Substitutions in a minibinder against an HNH endonuclease

The binder covers a surface of the HNH endonuclease that includes a β-strand near the N terminus and a glycine-rich loop bearing a glutamate and a tyrosine. The starting design, 92 residues long, pairs its sixth strand with that target strand and rests its first helix against the loop. All structures and binding effects described here come from a prediction model, and none is measured in a laboratory.

Target sequence: MGWSVGYDSNWKRDIGYGVPAYCDHPGCTAEIDRGLGYVCGGEPYGGEHGCGLYVCTEHSEYAGDKRDNVRLCKACRYGKHTYLATADHPDWIAHKLADESWQQWRDENPDEAAALHGAGARGGA

Starting binder sequence: MIINAILKGKDVRIRIEPEGNFVHAYAYVEEEVSDKILKNIMVKVILIVAKYMKPESKAEVRVFLKGVLKYIVNVRVEKDGGTRWLPRKIEN

Computed backbone of the complex, before any changes:
């Protein structure tokens, strides 16, 4: 897959190479991106075997023989229930609110853009 | 133009209709698939359509499953050839 930034309607957040993010493993604060190197299942939305969340290398595991050797989060690797998606990284929120390439999105989605202002100002939980 | 592809093991017919600086595209999946697999097919279709788009141009990609519109995707190709896509799921 080439360079691409898209919206993940399952987890309700942007994904793609260069979209900054926190690792989705519970309690992890590692900073990654939402590119293919970090996605559980090796492709957007998780493919055949993954959940489509994004985890750092410490929290991803090689699936081994029967899952096309893709990397999985620990929940998918060991058959546990899927984790929850983490909040967007503040740098991504700031980018989406300021960058010219997102202006049409802001014009068409004013309530969502206003909500991002609140999320960016508050930071974490 | 019409492109017939095999994506995620399924036959997908893709119609691409350029109209100036905007591209209309339609993808037809006639085999039953889960929504997850359909979304993976959608991403692959977007990348195929992007190859027929000029830099800084836009597209709308409509994705049908067995005749029912499931997704509309707004696509933009950036100056460097990168793709941005924003899907909207159609609930009827």
């Amino acid at each position: 897959m080439g360079w691409s930034v898209g919206y993940d309607s399952n987890w309700k957040r942007d994904i793609g190479y260069g979209v900054p993010a926190y690792c989705d493993h519970p309690g992890c604060t590692a900073e990654i991106d939402r590119g293919l190197g970090y996605v559980c299942g090796g492709e957007p939305y998780g493919g055949e075997h993954g959940c489509g969340l994004y985890v750092c290398t410490e929290h991803s595991e090689y699936a081994g023989d029967k899952r096309d050797n893709v990397r999985l989060c620990k929940a998918c690797r060991y058959g546990k229930h899927t984790y929850l998606a983490t909040a967007d990284h503040p740098d991504w929120i700031a980018h989406k609110l300021a960058d010219e390439s997102w202006q049409q999105w802001r014009d068409e989605n004013p309530d969502e853009a206003a909500a991002l202002h609140g999320a960016g100002a508050r930071g974490g939980a | 133009m019409i492109i017939n592809a095999i994506l995620k093991g399924k036959d997908v017919r893709i119609r691409i209709e350029p109209e100036g600086n905007f591209v209309h595209a339609y993808a037809y999946v006639e085999e039953e698939v889960s929504d997850k697999i359909l979304k993976n097919i959608m991403v692959k279709v977007i990348l195929i359509v992007a190859k027929y788009m000029k830099p800084e141009s836009k597209a709308e990609v409509r994705v049908f499953l067995k005749g029912v519109l499931k997704y509309i995707v707004n696509v933009r190709v950036e100056k460097d050839g990168g793709t941005r896509w924003l899907p909207r799921k159609i609930e009827n």

Each step alters the running best, which is initially the starting design.

Step 1. With p.Asn40Asp in the binder's first helix, the modelled interface improves. Asn40 only grazes the target loop, whereas Asp40 lies against target Glu43 and Tyr45 and hydrogen-bonds to the backbone of Tyr45 and Gly47. Binder Lys36 and Ile37 gain packing on the loop, and binder Lys44 forms a salt bridge with Glu43. These gains probably outweigh the repulsion between Asp40 and the nearby target glutamate. Asp40 is carried forward.

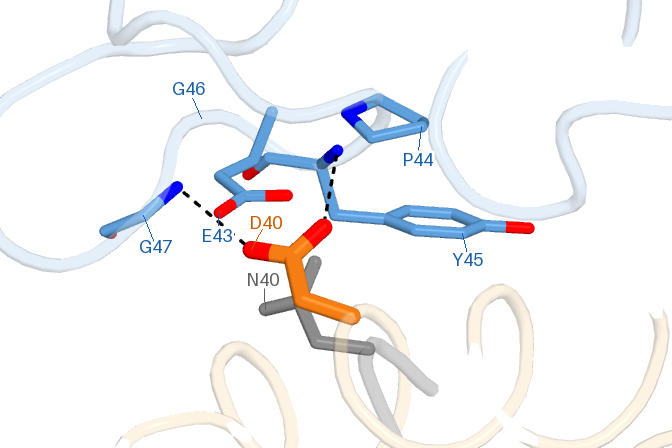
Close-up of p.Asn40Asp, with the old side chain gray, the new one orange and target residues Glu43 to Gly47 blue. The close-ups each come from a single predicted structure, whose polar contacts are dashed; the text counts only contacts that most of the models share.

Step 2. The substitution p.Gly82Gln, in the sixth strand, ranks lower. Glutamine reaches target Trp3 and Val5, where glycine hardly meets Trp3, and binder Trp85 gains contacts with target Ser4 and Tyr45. However, binder Lys36 and Ile37 lose packing against the target loop, so in this background the gain along the strand may come at the helix's expense. Gly82 stays.

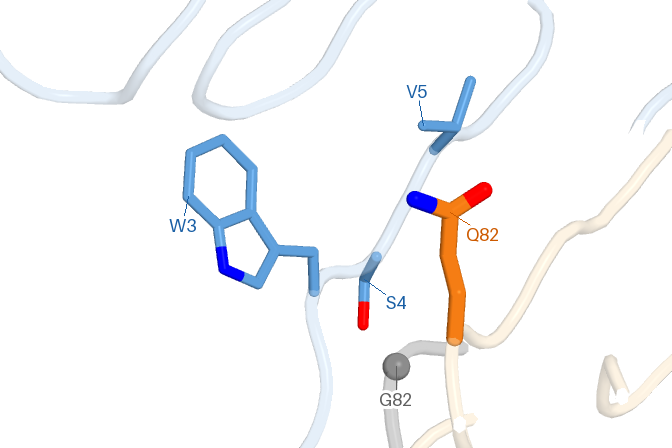
The site of p.Gly82Gln beside target Trp3, Ser4 and Val5.

Step 3. Combining p.Lys36Tyr, p.Lys58Gln and p.Arg76Ile makes the modelled interface deteriorate sharply. In the running best, Lys36 lies along target Tyr45 and Gly46 and hydrogen-bonds to the backbone of Gly47 and Gly50. Binder Arg76 bonds to target Gln104, which Lys58 just brushes. The variant cannot be placed reliably, and the loss cannot be assigned to one substitution. All three are dropped.

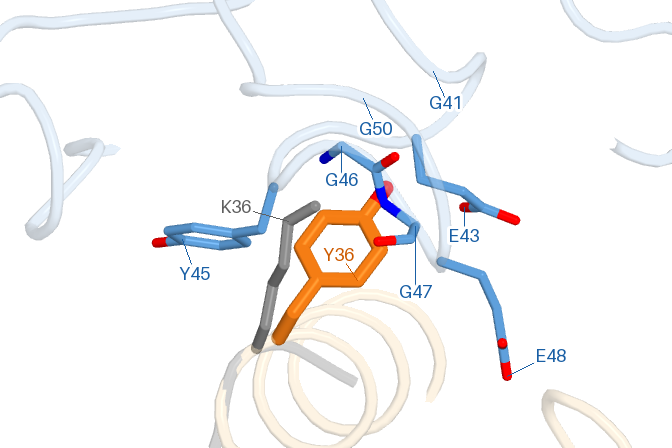
View of p.Lys36Tyr with target Tyr45, Gly46, Gly47 and Gly50.

Step 4. A variant carrying p.Arg84Leu in the sixth strand ranks lower. Arg84 contacts target Trp3, Ser101 and Trp102, with hydrogen bonds to both the side chain and backbone of Ser101. Leucine touches target Val5 and Trp102 but cannot make those bonds, which suggests that hydrophobic contact alone is not enough here. Arg84 is retained.

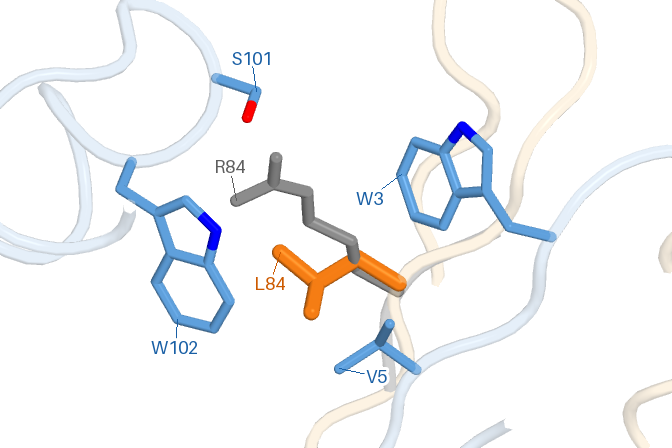
The substitution p.Arg84Leu among target Trp3, Val5, Ser101 and Trp102.

Step 5. After p.Asp40Asn and p.Thr83Ile, the modelled interface deteriorates. Asn40 bonds to the target backbone at Pro44 instead of Tyr45 and Gly47, and neighbouring helix residues lose packing. Ile83 keeps the backbone pairing with target Trp3 and Val5 but trades a hydrogen bond to Ser4 for packing. Undoing step 1 probably explains at least part of the decline. Neither change is kept.

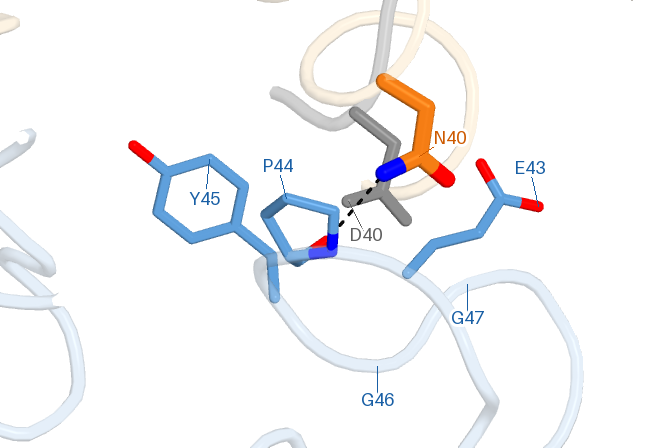
Close-up of p.Asp40Asn against target residues Glu43 to Gly47.

Step 6. Together, p.Lys39Phe, p.Arg76Leu and p.Trp85Ile rank far lower. Beforehand, Lys39 rests on target Tyr45, Arg76 bonds to target Gln104, and Trp85 covers target Val5, Gly6 and Ile15. Isoleucine may be too small to replace the indole ring, but without a dependable pose the cause remains open. The running best is unchanged.

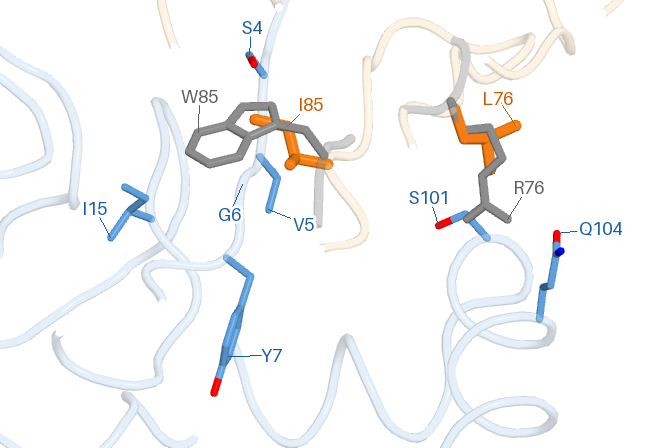
The sites of p.Trp85Ile and p.Arg76Leu, with target Ser4 to Tyr7, Ile15 and Gln104.

Step 7. With p.Lys58His in the fourth strand, the modelled interface deteriorates markedly. Lys58 makes only glancing contact with target Gln104, yet the variant has no well-defined placement. The contacts do not explain so large an effect. Lys58 stays.

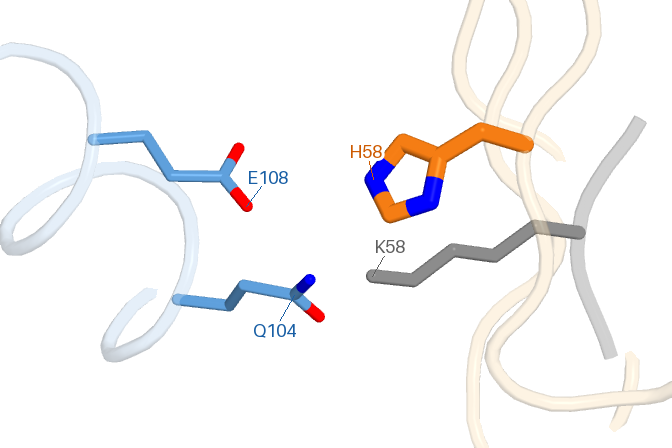
View of p.Lys58His near target Gln104 and Glu108.

Step 8. The design bearing p.Asp40Gln ranks lower. Its pose is too uncertain for new contacts to be read. Glutamine is longer than aspartate and uncharged, so it plausibly fits less well against the backbone of target Tyr45 and Gly47. Asp40 remains.

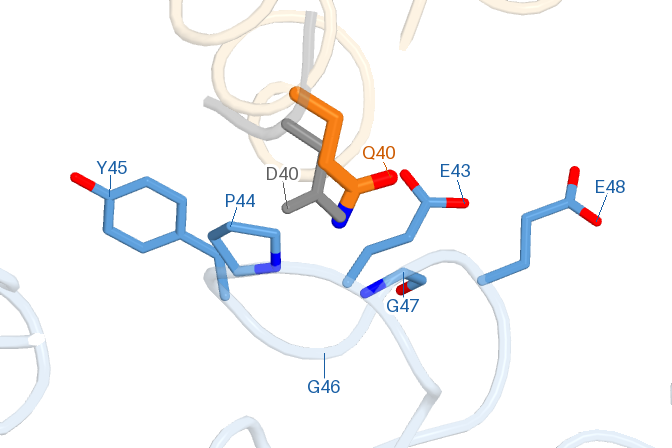
The substitution p.Asp40Gln beside target residues Glu43 to Glu48.

Step 9. Introducing p.Lys8Arg, p.Lys36Leu and p.Gly82Met gives a design that ranks much lower. No trustworthy pose emerges. Arginine could in principle preserve the salt bridge from binder position 8 to target Glu43, whereas leucine has no side-chain donor for the target loop's backbone, and methionine adds bulk near target Trp3. Their effects cannot be separated, and all are discarded.

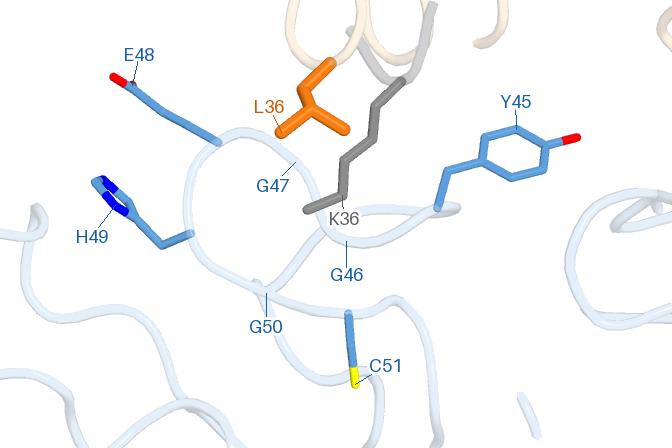
Close-up of p.Lys36Leu with target residues Tyr45 to Cys51.

Step 10. Under p.Lys36His and p.Asp40Val, both in the first helix, the modelled interface deteriorates. His36 keeps a hydrogen bond to target Gly47 but loses the one to Gly50. Val40 touches target Glu43 and makes neither of aspartate's bonds to the loop. The loss of these polar anchors is a likely cause, and the pair is set aside.

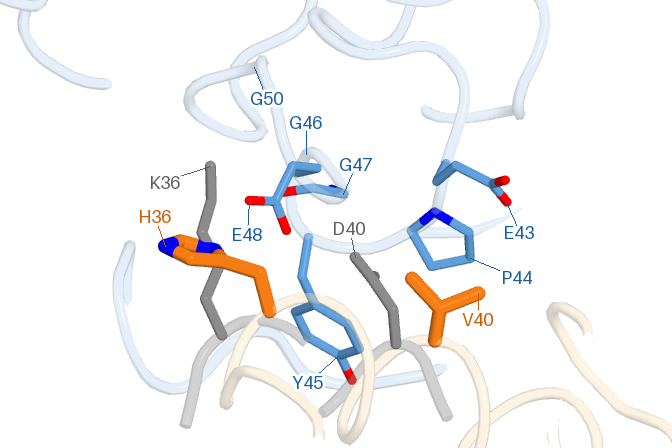
The sites of p.Lys36His and p.Asp40Val along target Glu43, Tyr45, Gly47 and Gly50.

Step 11. The substitution p.Lys8Leu, in a binder loop, ranks higher. Leucine still lies against target Glu43 but gives up the salt bridge, and binder Met42 loses contact with target Tyr45. Binder Lys44 also pairs with Glu43, which may make Lys8's charge dispensable, though the contacts do not explain the gain. Leu8 joins the running best.

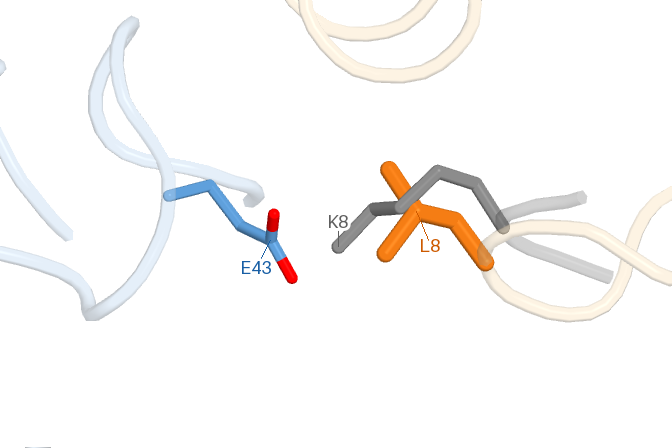
View of p.Lys8Leu next to target Glu43.

Step 12. With p.Asn74Asp and p.Gly82Gln, the modelled interface deteriorates greatly. Position 74, in the fifth strand, has no stable target contact before or after, and Gln82 merely skims target Val5. The binder shifts, and its Glu78 and Asp80 lose hold of target Trp3. That movement may account for the decline, but which substitution drives it is unclear. Neither is adopted.

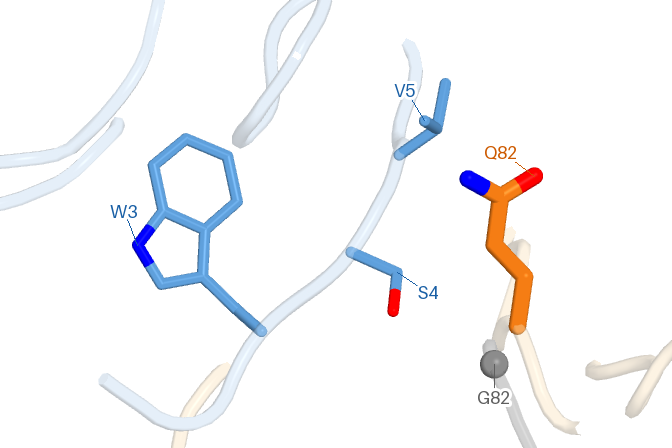
Close-up of p.Gly82Gln with target Trp3, Ser4 and Val5.

Step 13. Pairing p.Thr83Asn with p.Leu86Trp in the sixth strand improves the modelled interface. Asn83 preserves the strand pairing and the hydrogen bond to target Ser4, and adds packing there. Where leucine meets only target Tyr7, Trp86 also reaches target Trp105, and binder Met42 regains target Tyr45. A large ring spanning the target's strand and helix is a plausible benefit, although it is not tested alone. Both substitutions are carried forward.

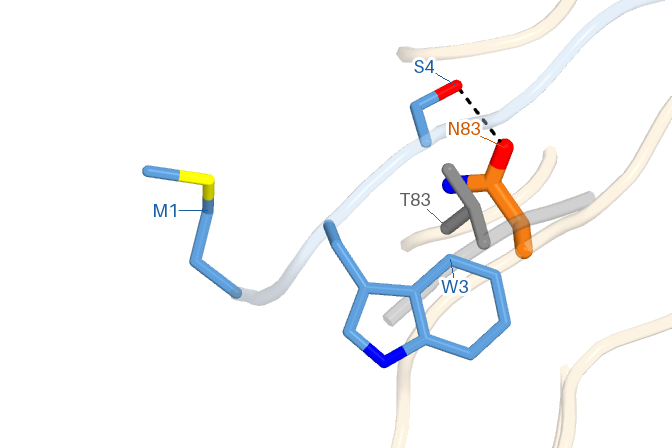
The substitution p.Thr83Asn beside target Met1, Trp3 and Ser4.

Step 14. The combination of p.Lys44Gly, p.Arg76His and p.Asp80Phe ranks far lower. The salt bridge to target Glu43 and the hydrogen bonds to target Gln104 and Trp3 all disappear, and the binder sits in a different pose. These scattered polar contacts may jointly set its orientation, and glycine may also weaken the helix. The running best stands.

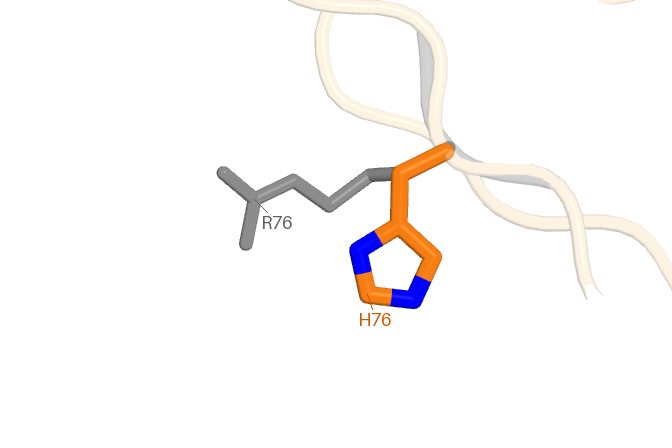
Close-up of p.Arg76His in the binder.

Step 15. When p.Lys36Ser accompanies p.Asn83Tyr, the modelled interface deteriorates. Ser36 bonds to the backbone of target Tyr45 but lacks lysine's reach to Gly47 and Gly50. Tyr83 keeps the strand pairing and touches target Met1 and Ser4, yet both it and binder Trp85 lose their hydrogen bonds to Ser4. Either site could be responsible, and both changes are dropped.

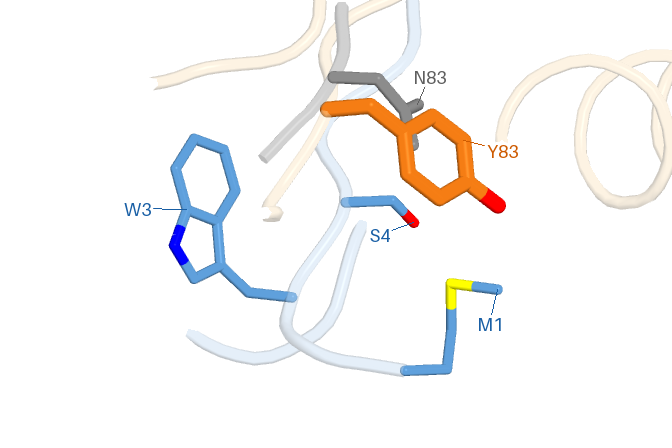
View of p.Asn83Tyr with target Met1, Trp3 and Ser4.

Step 16. A variant with p.Arg84Asp and p.Trp86Val ranks much lower. It has no reliable position on the target. Both side chains become shorter and one reverses its charge, probably removing the reach of Arg84 to target Ser101 and Trp102 and of Trp86 to target Trp105. Arg84 and Trp86 stay.

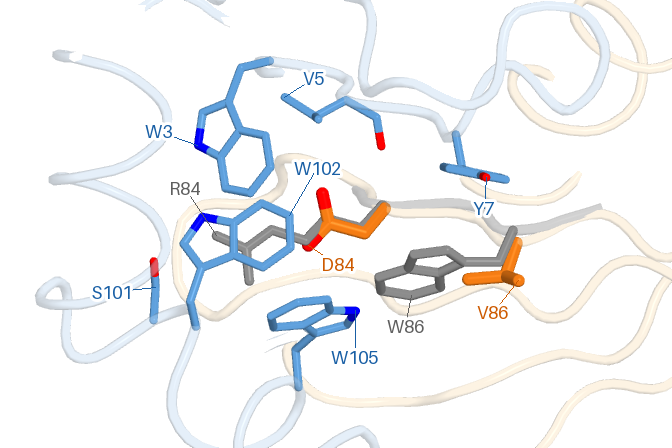
The sites of p.Arg84Asp and p.Trp86Val, with target Trp3, Tyr7, Ser101, Trp102 and Trp105.

Step 17. With p.Lys36Arg, p.Val43Phe and p.Asn83Tyr, the modelled interface deteriorates steeply. Arg36 keeps the bond to target Gly50 but not Gly47, and Phe43 touches target Pro44 but no longer Tyr45. Tyr83 loses its backbone pairing with target Trp3 and its hydrogen bond to Ser4. Loosening the loop and strand contacts at once appears to outweigh new packing by binder Ile37 and Trp85. Nothing is carried forward.

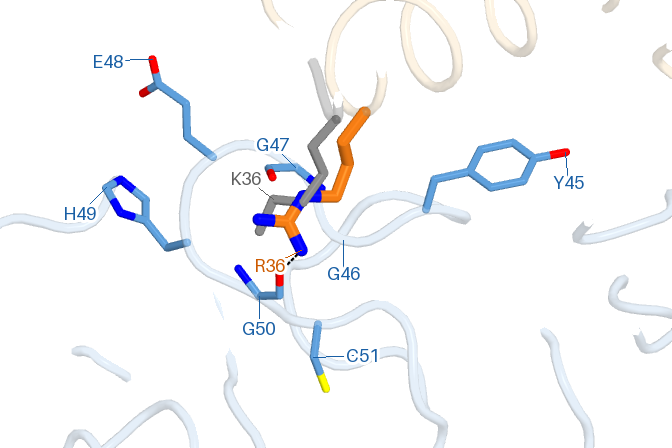
Close-up of p.Lys36Arg against target residues Tyr45 to Cys51.

Step 18. Together, p.Glu78Met, p.Gly82Gln and p.Asn83Thr rank higher. Met78 lies against target Ser101, whereas Glu78 touches target Trp3. Gln82 covers target Trp3 and Val5, the restored Thr83 maintains the strand pairing, and binder Trp86 adds target Trp102. Binder Asp80 loses its hydrogen bond to Trp3, and Arg84 its packing there. Gln82 also appears in the lower-ranked designs of steps 2 and 12, so its value seems to depend on its neighbours, and no single substitution can be credited. All three are kept.

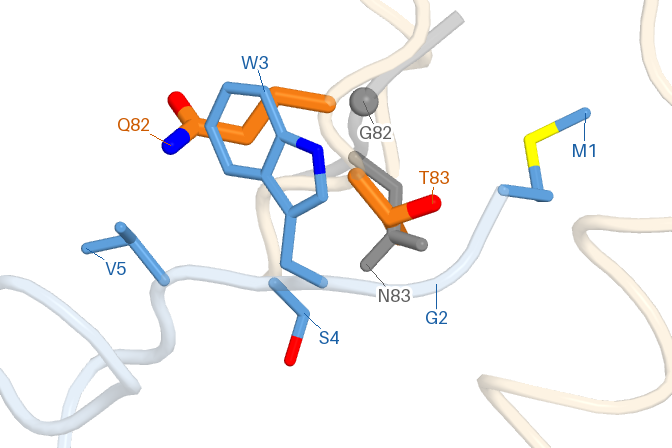
The substitutions p.Asn83Thr and p.Gly82Gln along target residues Met1 to Val5.

The design from step 18 is the overall best. It ranks far higher than the start, and its interface is predicted with confidence. Its net changes are p.Lys8Leu, p.Asn40Asp, p.Glu78Met, p.Gly82Gln and p.Leu86Trp.

Final binder sequence: MIINAILLGKDVRIRIEPEGNFVHAYAYVEEEVSDKILKDIMVKVILIVAKYMKPESKAEVRVFLKGVLKYIVNVRVMKDGQTRWWPRKIEN

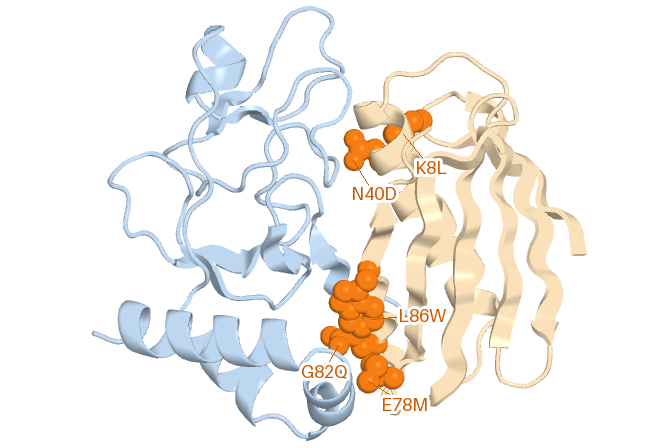
The whole final complex, with the target pale blue, the binder pale orange and side chains that differ from the start as orange spheres.

At the target's glycine-rich loop, the predictions favor a helix whose polar side chains bond to the exposed backbone. Aspartate at binder position 40 has the clearest support, outranking both asparagine and glutamine. Lysine appears to suit position 36, although its replacements are only tested alongside other changes. Binder Lys39, Met42 and Val43 surround target Tyr45, while Lys44 supplies a charge partner for target Glu43. At binder position 8, leucine is preferred to a further lysine.

Along the target's strand and adjoining helix, the predictions favor backbone pairing through binder positions 83 and 85, with a small polar threonine or asparagine at 83. Large side chains extend the interface from there: Trp85 covers target Val5, Gly6 and Ile15, Arg84 bonds to target Ser101, and Trp86 meets target Tyr7, Trp102 and Trp105. Binder Arg76 holds target Gln104, while Met78 and Gln82 are supported only as part of a combination.

The predictions argue against leucine at binder position 84, histidine at 58 and glutamine at 82 without accompanying changes. They also disfavor combinations that shrink either binder tryptophan or strip away several polar anchors at once.